Design review of a minibinder against a Pseudomonas CHAP domain-containing protein

The starting design was a 64-residue minibinder that laid a short strand and two helices against a CHAP domain-containing protein from Pseudomonas. All structures and binding outcomes here are predictions, with no affinity measurements behind them.

Target sequence: MKSEIKLIFKDFLMQPPPGVKFQLLIDGQVVDDNIVQNDDRPRIYSLISKNGQIAITLAGKELPSIKTRDTHEVTVQIVGNSGTKKGMHTATLNPGKSLSIVAISPWVKVPLTTSGAVSNDAFYEVEYGVKRTNETRTVKVVIQDMPRRILMEALSHRGSTQWAGNKSKKSLPHPTLSQSVEFPPNTNKCNLFVYDVLTAIGVNVALIEHGKSKYLPYFSKVSPPLAGEWANGQRLLNSWKVERTPLPGDVGAYAMNYSDASGHVGFVLTKGVCISAGWEKVEVNDAGFRHATGNANPSDHDFTIFRRYKHSTPQ

Starting binder: MNDHYVYKGPHNLEDYPEAKEIAKVMTKLAYLLEDEPEKLSEKEIKEKIKTIKKLMKIFLKLLK

Co-folded model of the target and the binder:
Amino acid sequence: MKSEIKLIFKDFLMQPPPGVKFQLLIDGQVVDDNIVQNDDRPRIYSLISKNGQIAITLAGKELPSIKTRDTHEVTVQIVGNSGTKKGMHTATLNPGKSLSIVAISPWVKVPLTTSGAVSNDAFYEVEYGVKRTNETRTVKVVIQDMPRRILMEALSHRGSTQWAGNKSKKSLPHPTLSQSVEFPPNTNKCNLFVYDVLTAIGVNVALIEHGKSKYLPYFSKVSPPLAGEWANGQRLLNSWKVERTPLPGDVGAYAMNYSDASGHVGFVLTKGVCISAGWEKVEVNDAGFRHATGNANPSDHDFTIFRRYKHSTPQ
Amino acid sequence: MNDHYVYKGPHNLEDYPEAKEIAKVMTKLAYLLEDEPEKLSEKEIKEKIKTIKKLMKIFLKLLK
Repeated sequence: MKSEIKLIFKDFLMQPPPGVKFQLLIDGQVVDDNIVQNDDRPRIYSLISKNGQIAITLAGKELPSIKTRDTHEVTVQIVGNSGTKKGMHTATLNPGKSLSIVAISPWVKVPLTTSGAVSNDAFYEVEYGVKRTNETRTVKVVIQDMPRRILMEALSHRGSTQWAGNKSKKSLPHPTLSQSVEFPPNTNKCNLFVYDVLTAIGVNVALIEHGKSKYLPYFSKVSPPLAGEWANGQRLLNSWKVERTPLPGDVGAYAMNYSDASGHVGFVLTKGVCISAGWEKVEVNDAGFRHATGNANPSDHDFTIFRRYKHSTPQ
Repeated sequence: MNDHYVYKGPHNLEDYPEAKEIAKVMTKLAYLLEDEPEKLSEKEIKEKIKTIKKLMKIFLKLLK
């Protein structure tokens, strides 16, 4: 039985990143520990099962083998020069299937001479070569860029089942109200995922009051904004600008009366690609873009609205 | 208190621990009635409404 892992690296500007140091782990075992330099070509790992073991090759070169399992947890871990772990991407490989991973590097290519300046809105460690001396150096690039912070946090949860529909999950406490909201089992968690990602990076996402309790005077029901509320262009959400054209880091949403949700909501990774909590796990796919890319079934819905964070730091 | 509800009255419930415990019970019952009513019989609905009314009276007395 033959399986495949296709791995591509991009920066937040969707360009080939400068040198990306990474580890590929399968079931917690490091099988590739390497550097990719200025290359947007996919790394294609061939996995062949025989005798209870999986032989792994990359361009014909053998990598460490692993034991055969029913499914495999695949993790791509981006590593800084000091060994600091950055961005992690986790997915499940089923036997005989092909798994594609787009790993977003926190590093961008910054020309040394064009401005001489580094943006103060965000921070990255950027490796670069000095052409004249053939030296390798590291520069600290300070960037406070909310799209990158949002996407790094969101992507760190790829493959996580914490927001699965069959589980109970309590929201992160609201940063100023300390209020948490528990979502019961058998509810869609797409809006909770968006809320938790933003809250984890310090963005104040207002809890929405959905009216007074029918049975309890002096009490109101509250929740993180629903998918339908993100999708309602007439609803103002503080700190978020409504946009027609998606950019990385936007919240994308559509409204639909589902039995377990008011629509779908997630983060735009790039044009045509969304990261969101699906029923089983946090997924990166074309949800919200399927009509636009010609890949829709009749029942699919595209995002009708995008919302872009207005500030350069969490507010 | 059930995490889906917020008290909008003038008191800080942290200063009223017995009332806070009553609010926990009331909000759990209200959650079942408002968000999961299909799991309840008509008799159960009526009994829970009666219980909420009794607990609300106790709750308000504890805040005086």

The binder's strand paired with the target through backbone hydrogen bonds from His4, Val6 and Lys8 to target Val222, Ser220 and Tyr218, respectively. Its helices gathered around target Tyr215, Leu216, Tyr218 and Phe219, while binder Glu34 and Asp35 formed salt bridges with target Lys221. Throughout, residues numbered up to 64 are the binder's, and higher numbers are the target's. Each round was compared with the baseline, the best design up to that point.

Round 1. Valine in place of Leu60 left predicted binding about the same, and the baseline stood. Leucine had reached from the second helix to target Tyr218, whereas the shorter valine made no lasting contact, suggesting that this interaction contributed little.

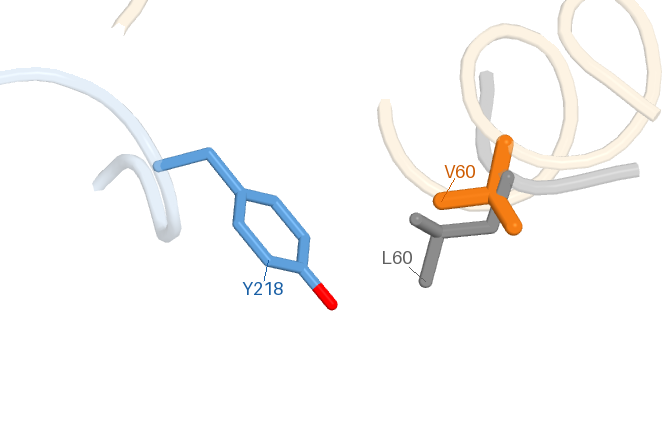
Valine in place of Leu60 beside target Tyr218, with the old side chain gray, the new one orange and the target blue. In every panel, a dashed line is a polar contact in that particular model; the text follows the consensus of the predictions, so the two can differ.

Round 2. Alanine in place of Val6, asparagine in place of Tyr7 and serine in place of Phe59 gave a large predicted loss and were dropped. Val6 had rested against target Ser220 and Val222, Tyr7 against Tyr218 and Phe219, and Phe59 against Phe219. The variant could not be placed reliably, perhaps because so much hydrophobic surface went at once.

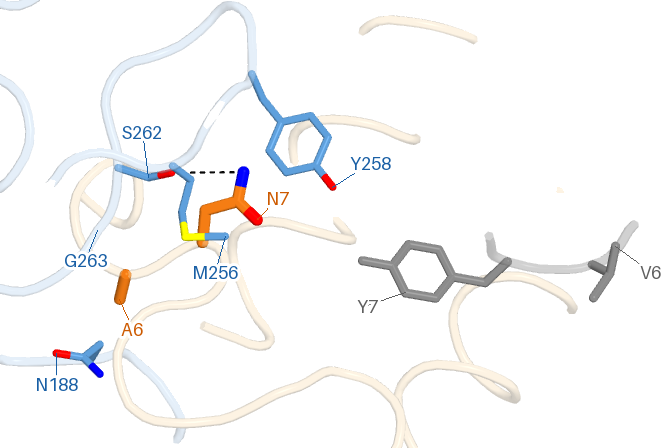
Asparagine in place of Tyr7 and alanine in place of Val6, with target Asn188, Met256 and Tyr258.

Round 3. Tyrosine in place of Asp3 made a better predicted binder, which became the baseline. Just ahead of the strand, aspartate had only grazed target Val181; tyrosine lay against Lys221. An aromatic ring suits lysine's long aliphatic stem and positive tip, which may explain the gain. Binder Glu34 also picked up contact with Lys214, while Asp35 lost its salt bridge.

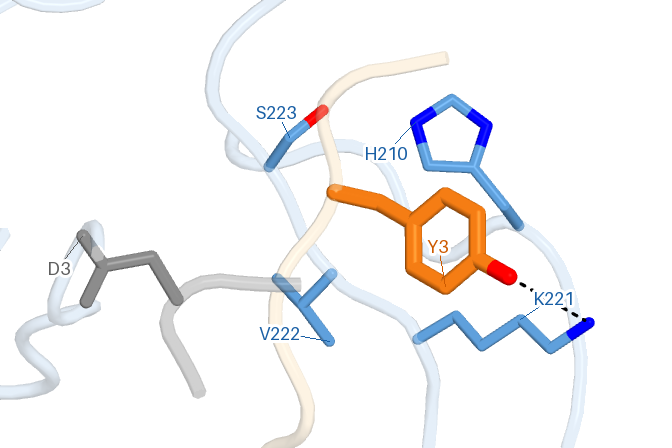
Tyrosine in place of Asp3, with target His210, Lys221, Val222 and Ser223.

Round 4. With glycine in place of Thr27, asparagine in place of Asp35 and isoleucine in place of Thr51, computed binding held roughly level, so none was kept. In the first helix, Thr27 had contacted target Leu216 and Phe219, while glycine only brushed Leu216. Positions 35 and 51 had no consistent target contact before or after.

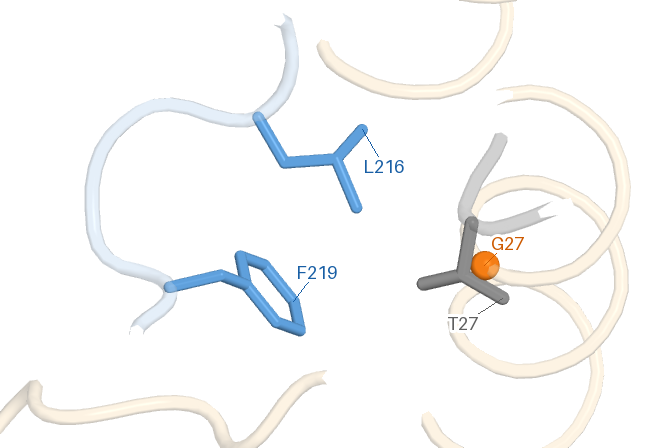
Glycine in place of Thr27, with target Leu216 and Phe219.

Round 5. Arginine in place of Tyr3, glutamate in place of Lys8 and histidine in place of Met26 made predicted binding far weaker and were discarded. No dependable pose emerged. Arginine may have been repelled by target Lys221, and polar histidine may have suited Leu216 and Phe219 less well than methionine. Lys8 had contacted Ser220 and the Tyr218 backbone, but its share cannot be separated.

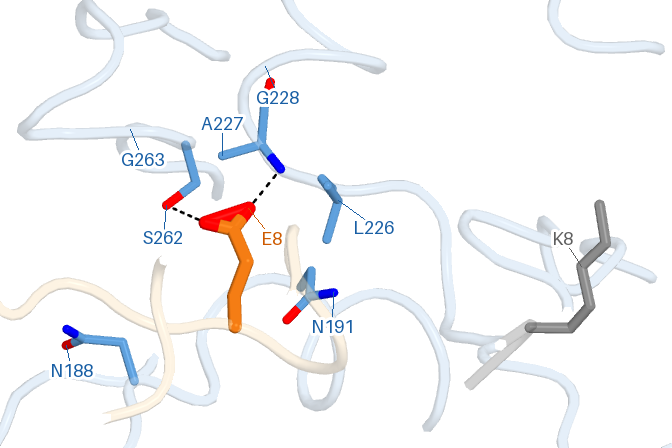
Glutamate in place of Lys8, with target Asn188, Asn191 and Leu226.

Round 6. Arginine in place of Tyr7 and tryptophan in place of Glu34 were predicted to destabilize the complex greatly, and the baseline stayed. The binder's placement became uncertain. Tyr7 had met two target aromatics, while Glu34 had hydrogen-bonded to Ser213 and the Lys214 backbone and paired with Lys221. A bulky, neutral indole seems a poor substitute in that polar network.

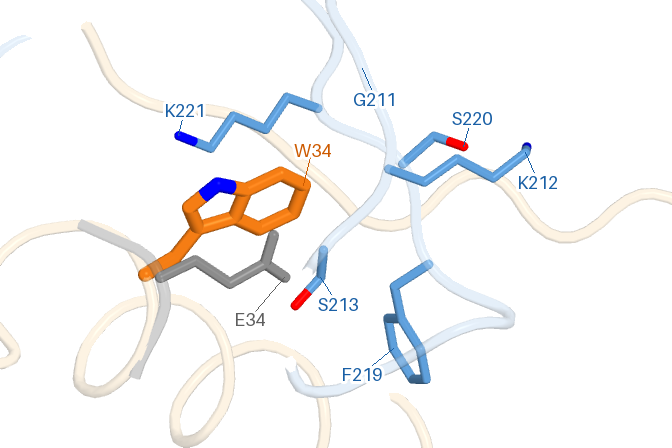
Tryptophan in place of Glu34, with target Lys212, Ser213, Phe219 and Lys221.

Round 7. Leucine in place of Asn2 and tryptophan in place of Tyr7 made little difference to predicted binding and were not adopted. Position 2 traded a hydrogen bond to the target's Asn188 backbone for packing against Phe183, Pro184 and Thr187. Tryptophan kept the contacts with Tyr218 and Phe219, suggesting room for a larger aromatic, although binder Leu60 lost Tyr218.

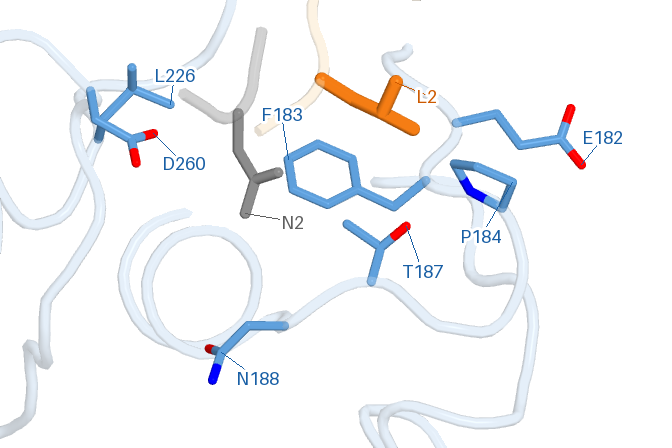
Leucine in place of Asn2, with target Phe183, Pro184, Thr187 and Asn188.

Round 8. Serine in place of Asn2, phenylalanine in place of Tyr7 and histidine in place of Ala30 produced a poorer predicted binder, which was set aside. Serine exchanged the Asn188 bond for contact with Phe183, and phenylalanine kept both aromatic partners. Where alanine had touched only Leu216, histidine also reached Ser213 and bonded to the Lys214 and Tyr215 backbones. It may have crowded binder Glu34, which lost its Ser213 bond and its packing with Lys214 and Tyr215.

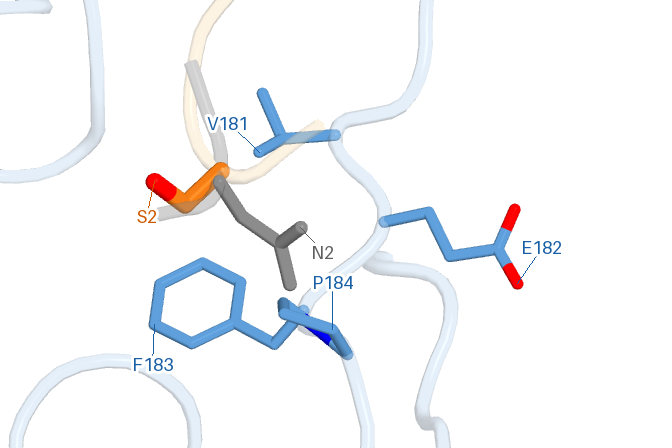
Serine in place of Asn2, with target Val181, Glu182, Phe183 and Pro184.

Round 9. Glycine in place of His4 and aspartate in place of Lys8 brought a large predicted gain, and both entered the baseline. Glycine gave up histidine's contacts with target Glu182 but kept the backbone bond to Val222, and binder Tyr5 now paired with the Glu182 backbone. Aspartate kept the Tyr218 backbone bond and added a salt bridge to Lys212, a hydrogen bond to Ser220 and packing with Tyr218 and Phe219. Reversing the charge near a target lysine plausibly helped, as might less bulk at position 4, but neither edit was tried alone.

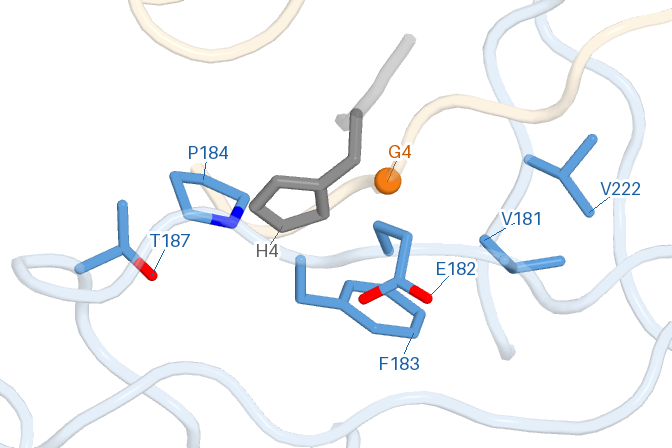
Glycine in place of His4, with target Val181, Glu182 and Val222.

Round 10. With serine in place of His11, aspartate in place of Asn12 and tyrosine in place of Met26, computed binding went down sharply, and the baseline was retained. His11 had made a backbone hydrogen bond to target Gln179, and Asn12 had skimmed Ser178 and Gln179. Tyrosine may have fitted Leu216 and Phe219 less readily than flexible methionine, but without a trustworthy pose the cause remained open.

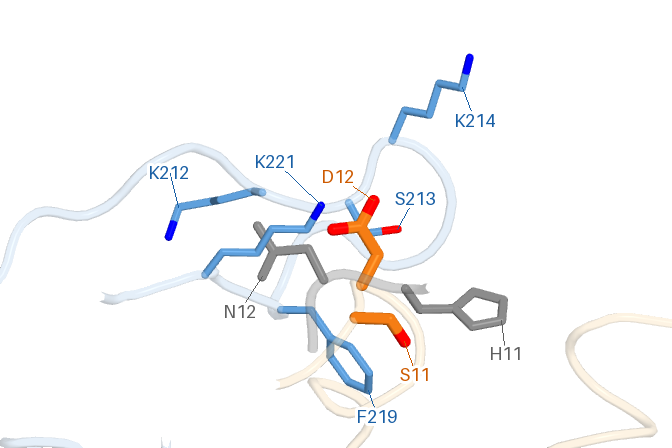
Aspartate in place of Asn12 and serine in place of His11, with target Lys212, Lys214 and Lys221.

Round 11. Aspartate in place of Asn12, arginine in place of Tyr31 and asparagine in place of Asp35 made predicted binding stronger, and all three were carried forward. Tyr31, in the first helix, had leaned on target Pro184 and Thr187; arginine kept Pro184 and hydrogen-bonded to the Glu182 backbone. Asp12 and Asn35 made only glancing contacts. Binder Tyr7 gained a backbone bond to Gln179 as Tyr5 lost its bond to Glu182. Arginine's long reach as a donor is a plausible, unisolated explanation.

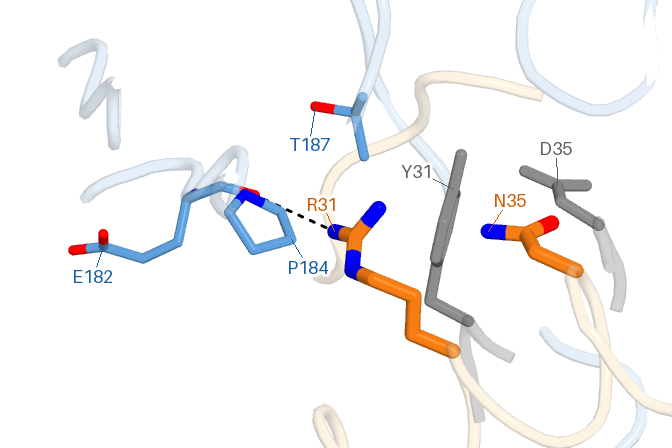
Arginine in place of Tyr31 and asparagine in place of Asp35, with target Glu182, Pro184 and Thr187.

Round 12. Lysine in place of Tyr7 gave a predicted loss and was not kept. It retained the backbone bond to Gln179 and still lay against Tyr218 and Phe219, but a flexible, charged chain probably covered those rings less well than an aromatic. Binder Glu34 also lost its salt bridge with Lys221.

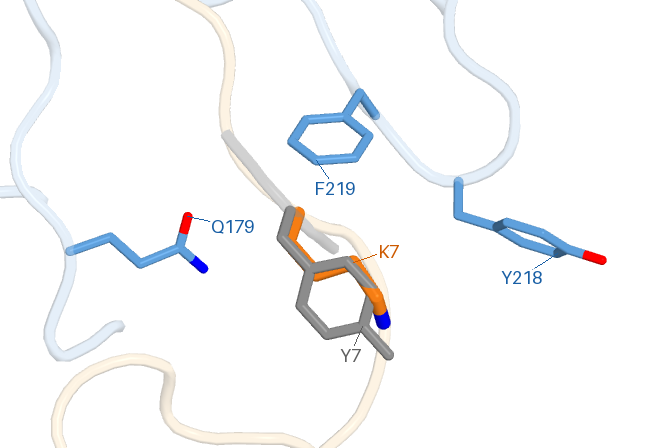
Lysine in place of Tyr7, with target Gln179, Tyr218 and Phe219.

Round 13. Tryptophan in place of Val6, tyrosine in place of Asp12 and methionine in place of Ile49 made a far poorer predicted binder, leaving the baseline unchanged. Valine had fitted against target His174, Leu177 and Ser220. Tryptophan touched a broader patch, including Leu172, Tyr195 and Leu207, but its backbone paired with Val222 instead of Ser220, and the binder shifted. Position 12 lost its faint contact, and position 49 still met Tyr215. The extra packing apparently could not pay for a changed strand register.

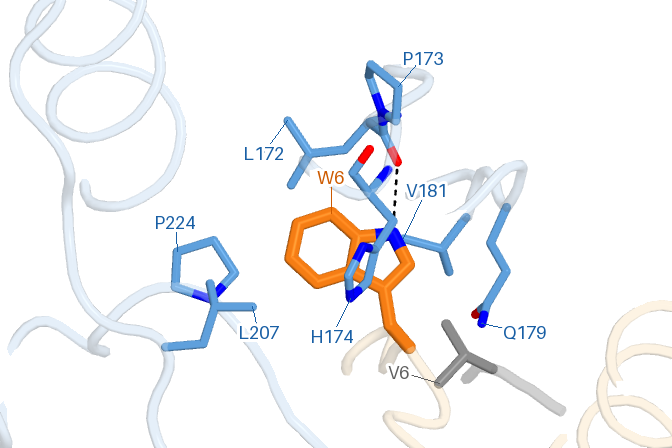
Tryptophan in place of Val6, with target Leu172, His174, Val181 and Leu207.

Round 14. Valine in place of Leu13, aspartate in place of Glu14 and valine in place of Ile49 sent computed binding far down and were dropped. No reliable pose remained. Loop residues Leu13 and Glu14 had scarcely reached target Gln179 and Ser178, and Ile49 had rested on Tyr215. These contacts do not explain so large an effect.

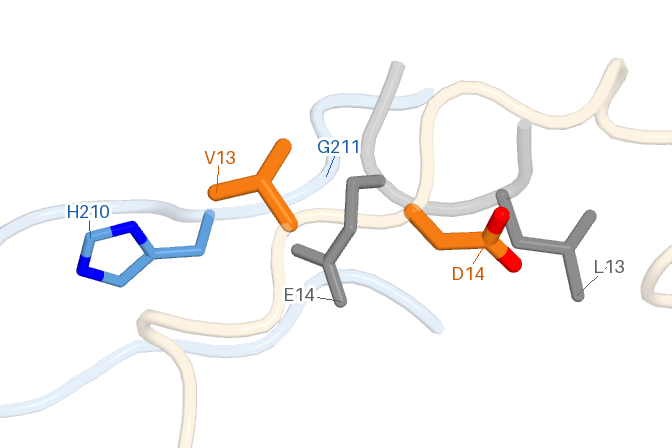
Aspartate in place of Glu14 and valine in place of Leu13, with target His210 and Gly211.

Round 15. Glutamate in place of Gly4 and tryptophan in place of Thr27 left predicted binding much weaker, and neither was retained. Glutamate kept the Val222 backbone bond and touched Val181, while tryptophan held Phe219 but lost Leu216. Binder Met1 lost Ala261 and Ser262, and Tyr3 lost His210, suggesting that added bulk disturbed the binder's seating.

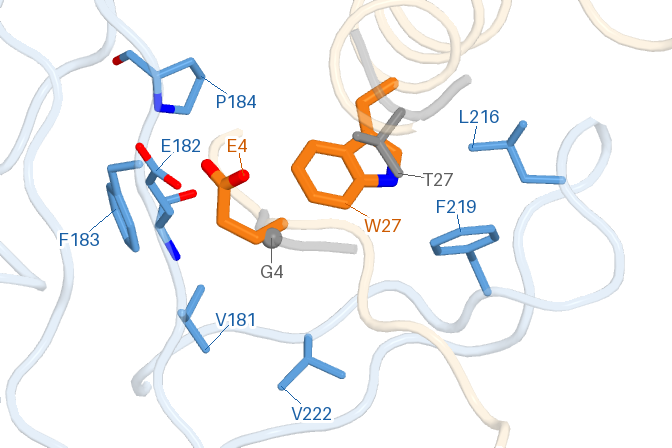
Glutamate in place of Gly4 and tryptophan in place of Thr27, with target Val181, Leu216, Phe219 and Val222.

Round 16. Leucine in place of both Ala30 and Glu34 was predicted to destabilize the complex severely, and the baseline stood. The variant had no convincing placement. Leucine could not supply glutamate's polar bonds to Ser213, Lys214 and Lys221, and may have been too large for alanine's space beside Leu216.

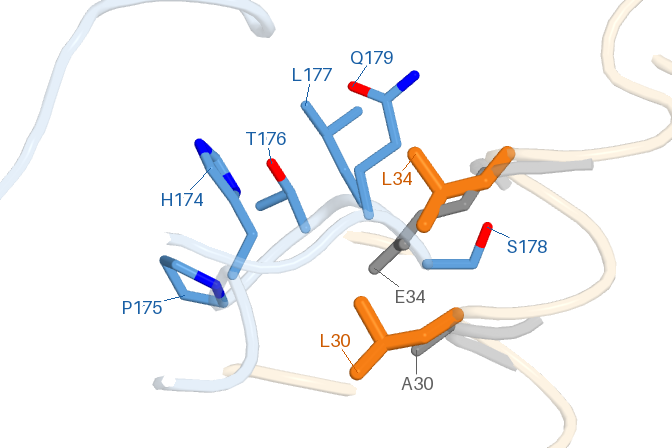
Leucine in place of Glu34 and Ala30, with target His174, Leu177 and Gln179.

The best design came from round 11 and was a far better predicted binder than the start. It carried Tyr3, Gly4, Asp8, Asp12, Arg31 and Asn35, and its interface was modelled with confidence.

Final binder: MNYGYVYDGPHDLEDYPEAKEIAKVMTKLARLLENEPEKLSEKEIKEKIKTIKKLMKIFLKLLK

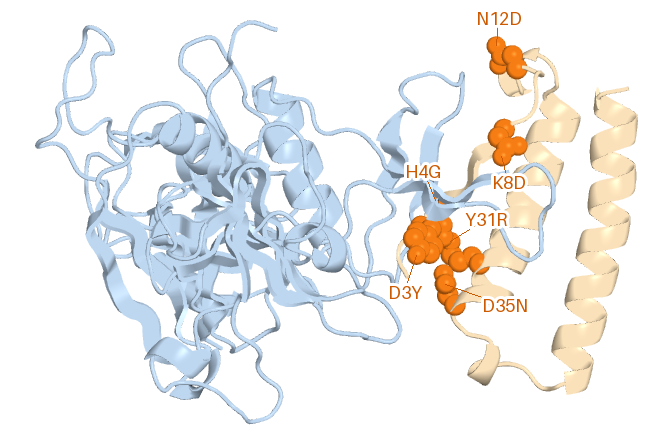
The whole final complex, with the target pale blue, the binder pale orange and side chains that differ from the start as orange spheres.

The predictions favor a binder strand whose positions 4, 6 and 8 pair with the backbone of target Val222, Ser220 and Tyr218. Along it, they favor tyrosine at 3 against Lys221 and an aromatic at 7 against Tyr218 and Phe219, both supported by single edits. Grouped edits point to glycine at 4, a compact hydrophobe at 6 and aspartate at 8 facing Lys212, despite the nearby like charge of Glu209.

On the helices, the predictions favor hydrophobic cover for target Tyr215, Leu216 and Phe219, supplied here by Met26, Ala30, Leu33, Ile49, Met56 and Phe59, with Arg31 reaching the Glu182 backbone and Glu34 holding Ser213, Lys214 and Lys221. They disfavor positive charge at 7 and, less certainly because the edits came in groups, bulky residues at 6, 27 or 30, rings at 26 and hydrophobic replacements for Glu34.